The target is the type II-alpha regulatory subunit of cAMP-dependent protein kinase from a lophotrochozoan, shown here as what may be a single domain. Its site combines an exposed strand edge, a hydrophobic patch between helices and neighbouring loops. The binder is a 69-residue minibinder with one strand and three helices.

Target sequence: MPSAPPGPKSISKELIKSAILDNDFMKNLDIGQIREIVDCMHPVENPKDSTIIKEGDVGSLVYVMEEGKVQVTKDGQLLTHMGPGKVFGELAILYNCTRTASVKGE

Starting binder: SPAPVYPIPAAEARRKMIEALGLEGFLRKGYDYLKEKIERGEKISPAGLVDYAEVFERVEAAIEELRRQ

Backbone model:
Amino acid sequence: MPSAPPGPKSISKELIKSAILDNDFMKNLDIGQIREIVDCMHPVENPKDSTIIKEGDVGSLVYVMEEGKVQVTKDGQLLTHMGPGKVFGELAILYNCTRTASVKGE
Amino acid sequence: SPAPVYPIPAAEARRKMIEALGLEGFLRKGYDYLKEKIERGEKISPAGLVDYAEVFERVEAAIEELRRQ
């Protein structure tokens, strides 16, 4: 009889924790605080071409991407790509400035 | 397939860092982070989506104000 496979949540938590610790600003959280953040996180699906961050919005969220790639655009022009395991939008922790570029799923 | 992202409220992360470091410590870490990026010649944070120099000036002013108290 088939049994239910274990969920992949523990693997995602380790990837997110690693991404936070690898970011030179966010690594200033202590390990207990990181654990609290990771334990309460809920993933948001971002289909191809969906907008995660819109240029001009006030930033109030920081993001960690588990898999895939995103593109960073400004005025419709591609600036760069970002891969998985990276933190983005972290400057909102310091100041809630408007976003100067957009981030879209690829 | 869809690429999940995990949102973290910036205010919550800020509160936790201040709790761990104190306000001046928090601002100093931000200052050092931004200074390093600017010294490398980076002008716009692709990950933060903001002009590094703009945020740096605000952090610098906040540190100066704190120390006047």

All structures and binding effects here come from a computer model, and none is measured. Each step mutates the parent, the best binder so far, and is compared with it.

What does Ala20Arg do in the binder's first helix?

Result: It is predicted to stabilize the complex and becomes the parent. Alanine only grazes the target, whereas arginine lies against target Asn28 and Asp30 and hydrogen-bonds to the Asn28 backbone. Its reach and positive charge probably suit this polar, acidic rim.

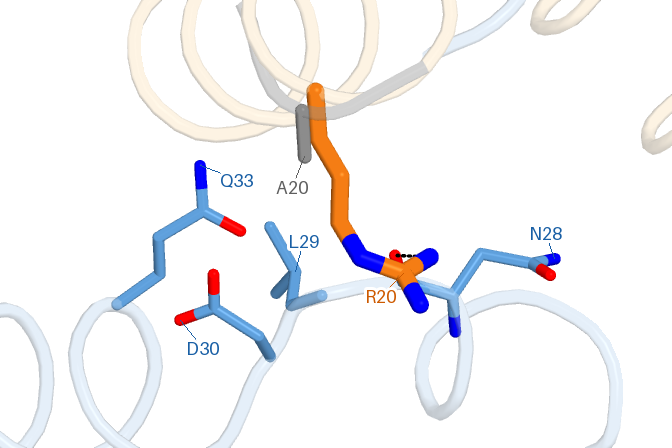
Ala20Arg near target Asn28 and Asp30, with the old side chain gray, the new one orange and target residues blue. Throughout, dashed lines are the polar contacts of just the one model drawn; some don't hold up in repeat predictions, and the text doesn't count them.

How does Pro7Ala fare in the binder's strand?

Result: It underperforms in silico. Alanine keeps target Leu61 and Tyr63 but loses Val44. Unlike proline, it has a backbone NH, and it gains backbone bonding with target His42, yet the extra bonding brings no net benefit.

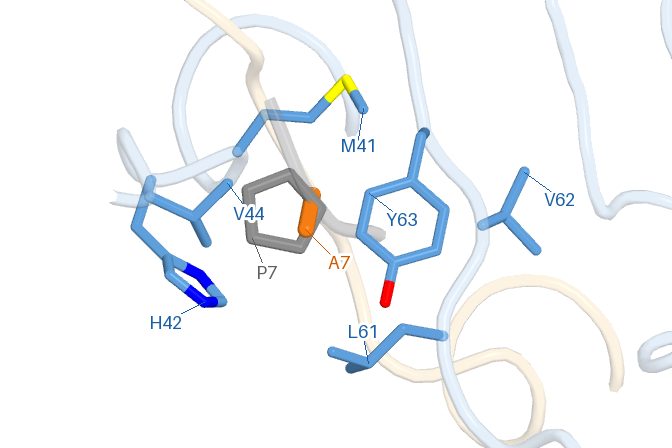
Pro7Ala beside target His42, Val44, Leu61 and Tyr63.

What follows from Ala3Phe + Glu12Lys + Arg20Glu + Leu49Arg?

Result: The modelled interface deteriorates sharply. Binder Glu20 gives up the bond to target Asn28 and brings a like charge near Asp30. In a binder loop, Arg49 loses leucine's contacts, including backbone bonding with target Thr100. Both are plausible causes, though neither is isolated. Near the binder's N-terminus, Phe3 reaches target Ile52, Met65 and Val70, while its Lys12 stays peripheral.

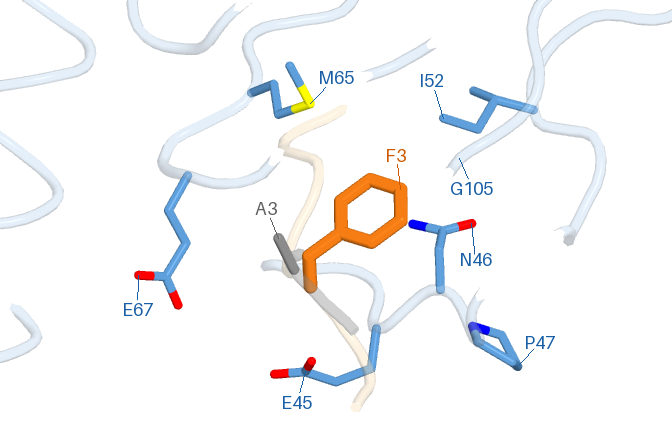
Ala3Phe among target Asn46, Ile52 and Met65.

What about Pro4Ser + Ile44Asp + Ala47Gly + Tyr52Leu?

Result: This set outperforms in silico and is carried forward whole. In the binder's strand, Ser4 trades proline's contact with target Pro43 for backbone bonds with Glu66 and Glu67 and a further hydrogen bond to Glu66. The other mutations, in order, loosen contact with target Leu79, Phe88 and Leu91. Better strand pairing is therefore a likely explanation, although serine is not tested alone.

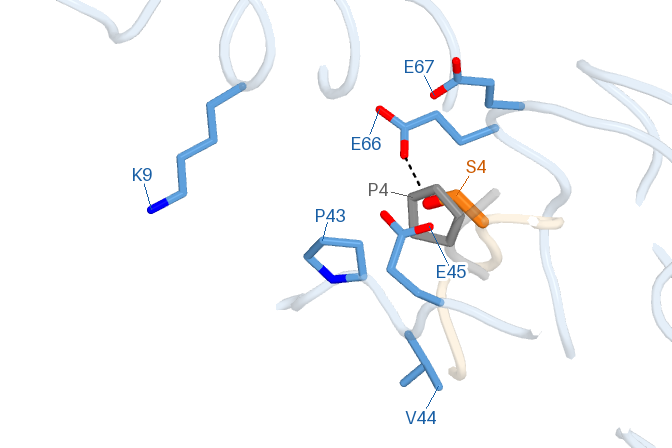
Pro4Ser beside target Pro43, Glu66 and Glu67.

How does the binder respond to Tyr6Phe + Ala10Lys + Glu12Asp + Val50Ile?

Result: The combination is predicted to be damaging. The binder's Phe6 keeps most of tyrosine's hydrophobic neighbours but loses target Ser12 and Glu66. Its Lys10 gains bonds to target Gly59 and Asn96 while leaving Ile93, and its Asp12 stays marginal. Binder Ile50 lets go of target Leu91, Cys97 and Thr100, one possible source of the loss.

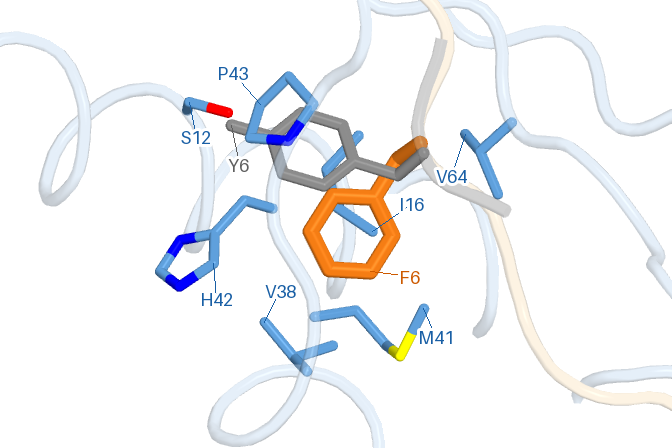
Tyr6Phe among target Ile16, Met41, His42 and Pro43.

Where does Ala3Leu + Tyr6Phe + Met17Lys + Glu54Val lead?

Result: It is predicted to destabilize the complex. Lysine in the binder's first helix gains hydrogen bonds to target Phe25 and Asn28 but loses methionine's contacts with Met26 and Ile93. A charge may be costly in this hydrophobic patch, though the mutations cannot be separated. Binder Leu3 reaches target Ile52 and Met65, binder Phe6 again loses target Glu66, and binder Val54 stays clear of the target.

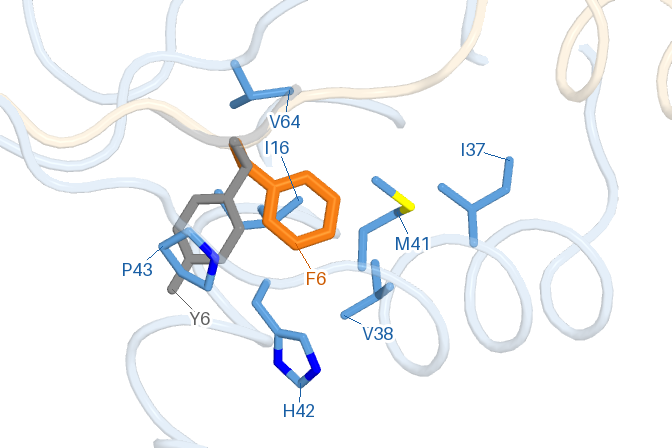
Tyr6Phe near target Ile16, Ile37, Val38 and Met41.

What happens with Ala62Tyr in the binder's third helix?

Result: The modelled interface deteriorates. Alanine just brushes target Tyr95, and tyrosine finds no lasting partner. Nearby, binder Val55 loses target Leu94 and binder Arg58 loses its bond to Tyr95, suggesting that the large ring unsettles the helix's position.

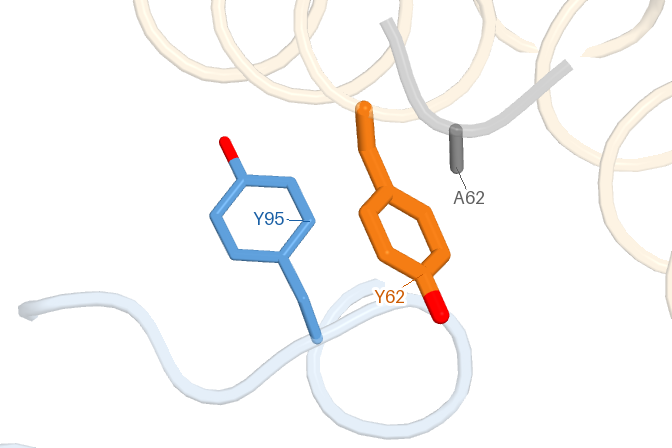
Ala62Tyr near target Tyr95.

How do the binder's loops take Pro2Tyr + Leu49Tyr?

Result: The pair underperforms in silico. Binder Tyr2 gains contact with target Glu45 and a hydrogen bond to Glu67. Binder Tyr49, however, loses target Phe88, Val103 and the backbone bond with Thr100. Arginine also disengages here, so leucine's size and shape may matter.

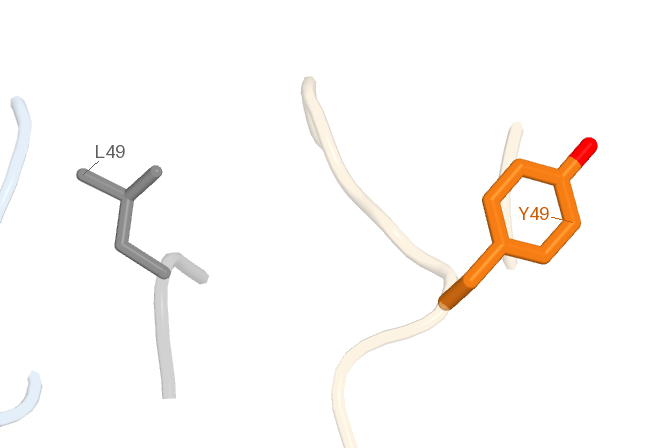
Leu49Tyr, with the old binder laid onto the new pose and no target residue close enough to draw.

What does Met17Phe do in the hydrophobic patch?

Result: It is predicted to be tolerated, with no clear gain, so the parent stays. Phenylalanine touches the same target residues as methionine: Phe25, Met26, Asn28, Leu29 and Ile93. Either nonpolar side chain seems able to fill this space.

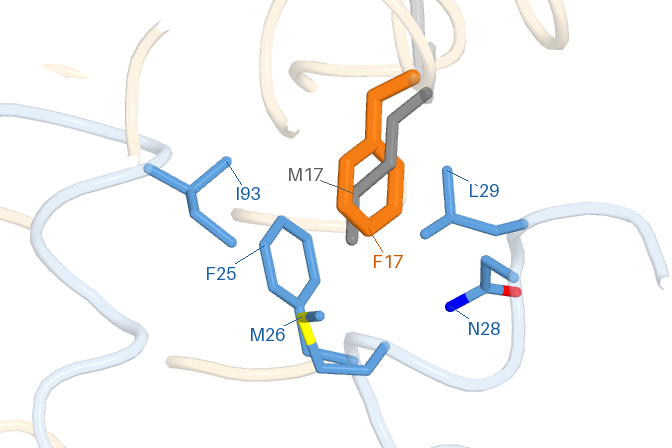
Met17Phe among target Phe25, Met26, Leu29 and Ile93.

And Tyr6Phe + Leu21Phe?

Result: The modelled interface is about as good as before, and the parent is kept. In the binder's first helix, Phe21 rests against target Asn28 as leucine does. Binder Phe6 retains its backbone bond with target Val64 and most of its ring contacts. The tyrosine hydroxyl thus looks dispensable, which points to other mutations in the earlier Tyr6Phe combinations.

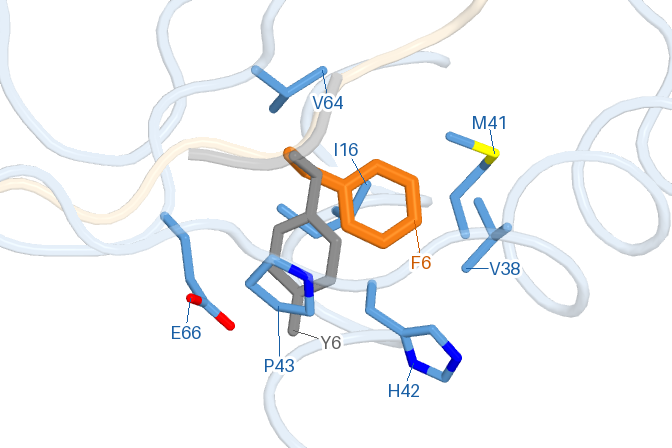
Tyr6Phe beside target Ile16, Met41, Val64 and Glu66.

What is the effect of Val50Leu in the binder's loop?

Result: It is predicted to destabilize the complex. Leucine still touches target Leu91 and Cys97, but the backbone's bond to Thr100 disappears, as it does with isoleucine. The smaller valine probably lets this loop sit better.

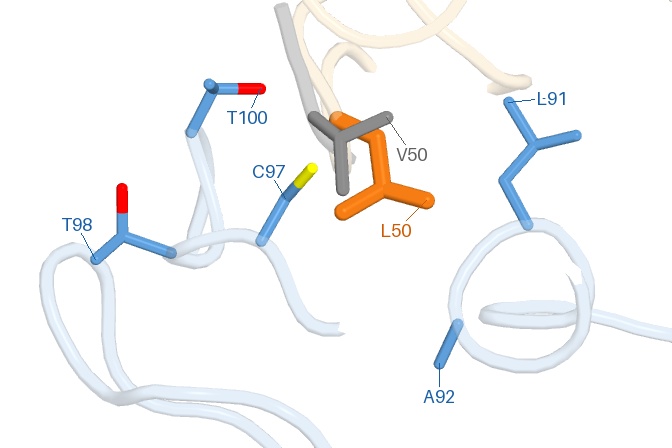
Val50Leu near target Leu91, Cys97 and Thr100.

How does Lys16His + Tyr33Val fare across the binder's first and second helices?

Result: The pair performs on a par with the parent in silico and is not adopted. Binder His16 loses the salt bridge to target Glu36 but keeps Gln33 and Ile37 and adds Leu29. Binder Val33 keeps target Asp24 and Phe25 while losing Leu91 and the hydrogen bond to Glu90. Neither polar link appears essential.

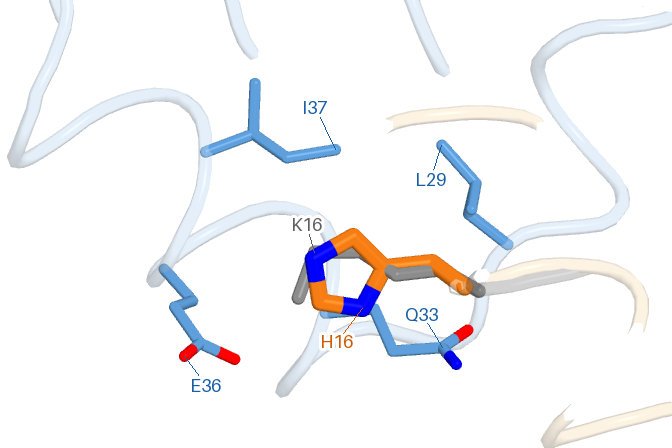
Lys16His near target Leu29, Gln33, Glu36 and Ile37.

What comes of Ser4Thr + Phe26Tyr?

Result: These mutations are predicted to be tolerated, without displacing the parent. Binder Thr4 preserves backbone pairing with target Glu66 and Glu67 but drops serine's additional bond. In the binder's second helix, Tyr26 keeps target Leu94, loses Phe25 and now hydrogen-bonds to the Ile93 backbone. The gains and losses may balance.

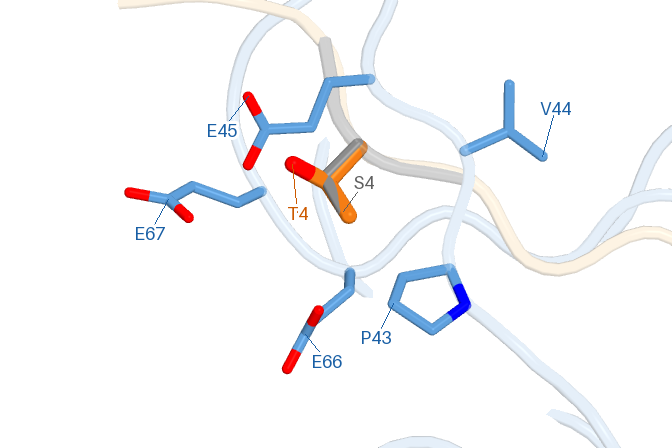
Ser4Thr beside target Glu66 and Glu67.

What if Pro7Ala + Met17Phe are combined?

Result: The modelled interface neither improves nor deteriorates, so the parent stands. Binder Ala7 again bonds to target His42, this time losing both Val44 and Leu61, while binder Phe17 fills the hydrophobic patch. The contacts do not explain why Pro7Ala carries a cost alone in an earlier parent but shows none here.

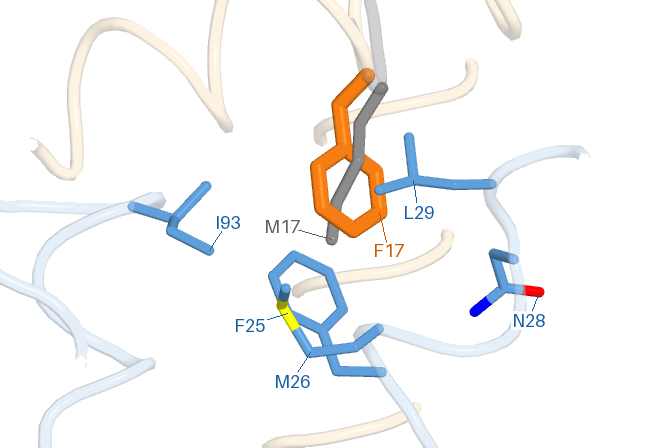
Met17Phe against target Phe25, Met26, Leu29 and Ile93.

What does Val5Ala + Phe26Leu do?

Result: It is predicted to be advantageous, and both mutations enter the parent. Binder Ala5 keeps target Tyr63 and Phe88, loses Met65 and switches its backbone bond from Val44 to Asn46. Its neighbours Ser4 and Tyr6 gain bonds to the backbones of target Glu67 and Val44, respectively. Binder Leu26 holds target Phe25 and Leu94 but releases Ile93. A smaller side chain may let the strand settle, though either mutation could be responsible.

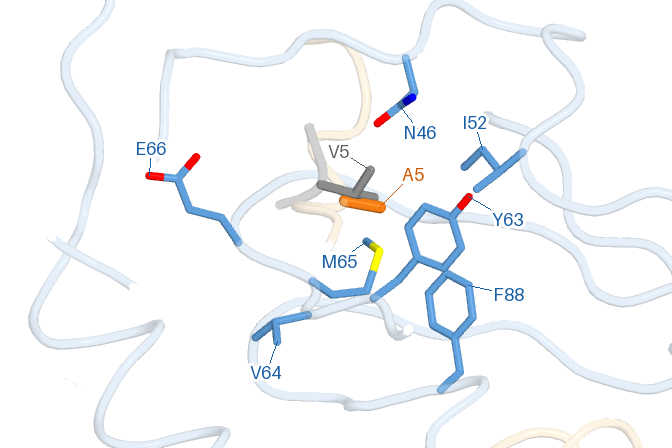
Val5Ala near target Asn46, Tyr63, Met65 and Phe88.

How about Gly47Tyr + Arg58Met?

Result: This variant underperforms in silico. In the binder's loop, glycine skims the target around Phe88, whereas tyrosine only grazes Thr80. In its third helix, Met58 preserves arginine's contacts with target Tyr95 and adds Cys97. The loop may dislike bulk, but these contacts give no clear cause.

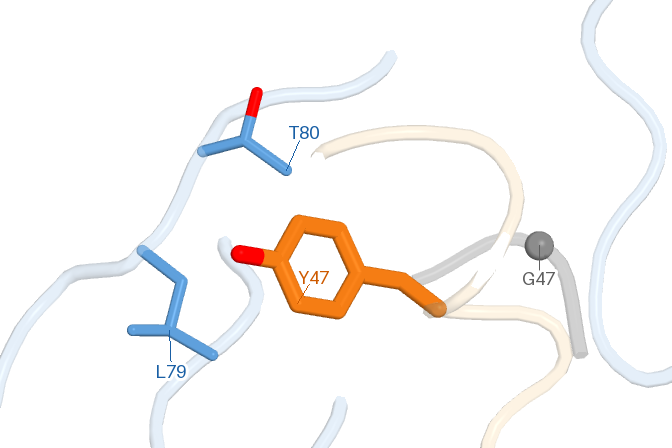
Gly47Tyr near target Leu79 and Thr80, with the old binder laid onto the new pose.

What does Pro9Leu do at the end of the binder's strand?

Result: It is predicted to be damaging. Leucine makes firmer contact with target Leu61, but further along the strand, binder Ser4 and Ala5 lose bonds to target Glu67 and Asn46. Proline's rigidity may help hold the strand in place.

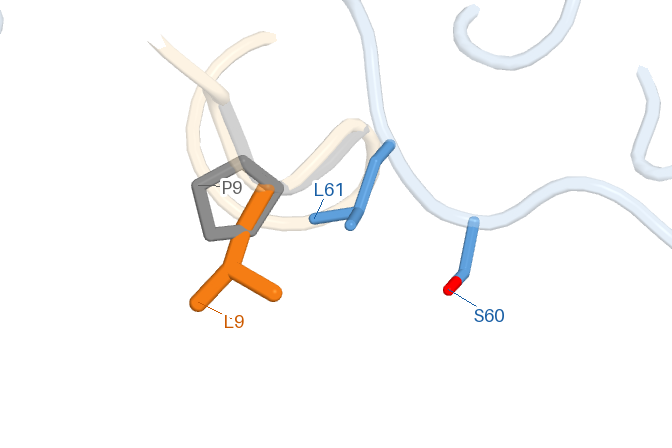
Pro9Leu beside target Ser60 and Leu61.

What follows from Ala3Met + Pro7Trp + Arg20Gln + Lys37Phe?

Result: The modelled interface deteriorates. Binder Met3 reaches target Ile52, Met65 and Val70, and binder Trp7 adds target His42 and Val44, but binder Ala5 loses target Tyr63 and Phe88. The binder's Gln20 lacks arginine's charge and its bond to target Asn28, while its Phe37 finds no partner. Crowding along the strand or the loss of arginine could be to blame.

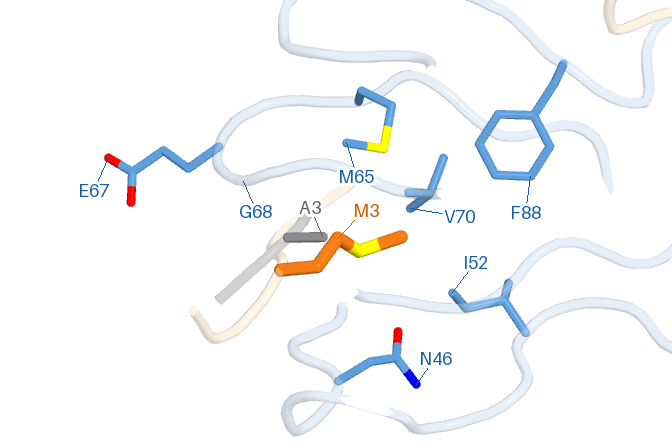
Ala3Met among target Asn46, Ile52, Met65 and Val70.

The best design overall carries Pro4Ser + Val5Ala + Ala20Arg + Phe26Leu + Ile44Asp + Ala47Gly + Tyr52Leu. It far outperforms the start in silico, and its interface is predicted with confidence.

Final binder: SPASAYPIPAAEARRKMIERLGLEGLLRKGYDYLKEKIERGEKDSPGGLVDLAEVFERVEAAIEELRRQ

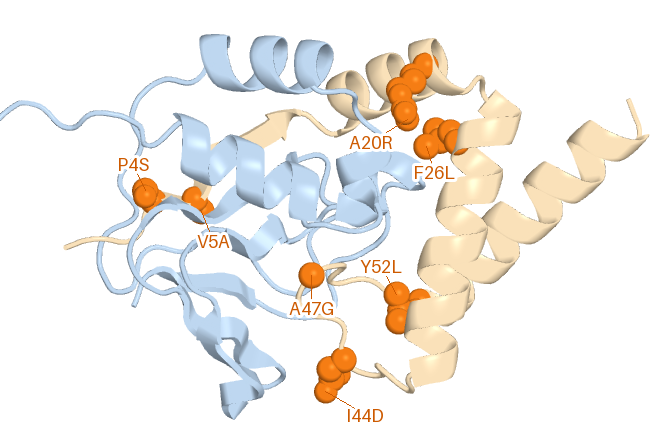
The final complex, with the target pale blue, the binder pale orange and side chains that differ from the start as orange spheres.

What, then, does this target want? The predictions favor a binder strand whose positions 4, 6 and 8 pair with the backbone of target Glu66, Val64 and Val62. That strand does best with serine or threonine at 4, alanine at 5, an aromatic ring at 6 and prolines at 7 and 9. On the binder's helices, they favor methionine or phenylalanine at 17 and leucine at 26 against the patch of target Phe25, Ile93 and Leu94, with arginine at 20 reaching target Asn28 and Asp30. In the loop, binder Leu49 and Val50 are the preferred fit near target Phe88, Leu91 and Thr100.

The predictions disfavor enlarging binder positions 50 and 62. Less certainly, because these mutations come only in combinations, they argue against bulk at 3, 47 or 49, a charge at 17 and an acid at 20.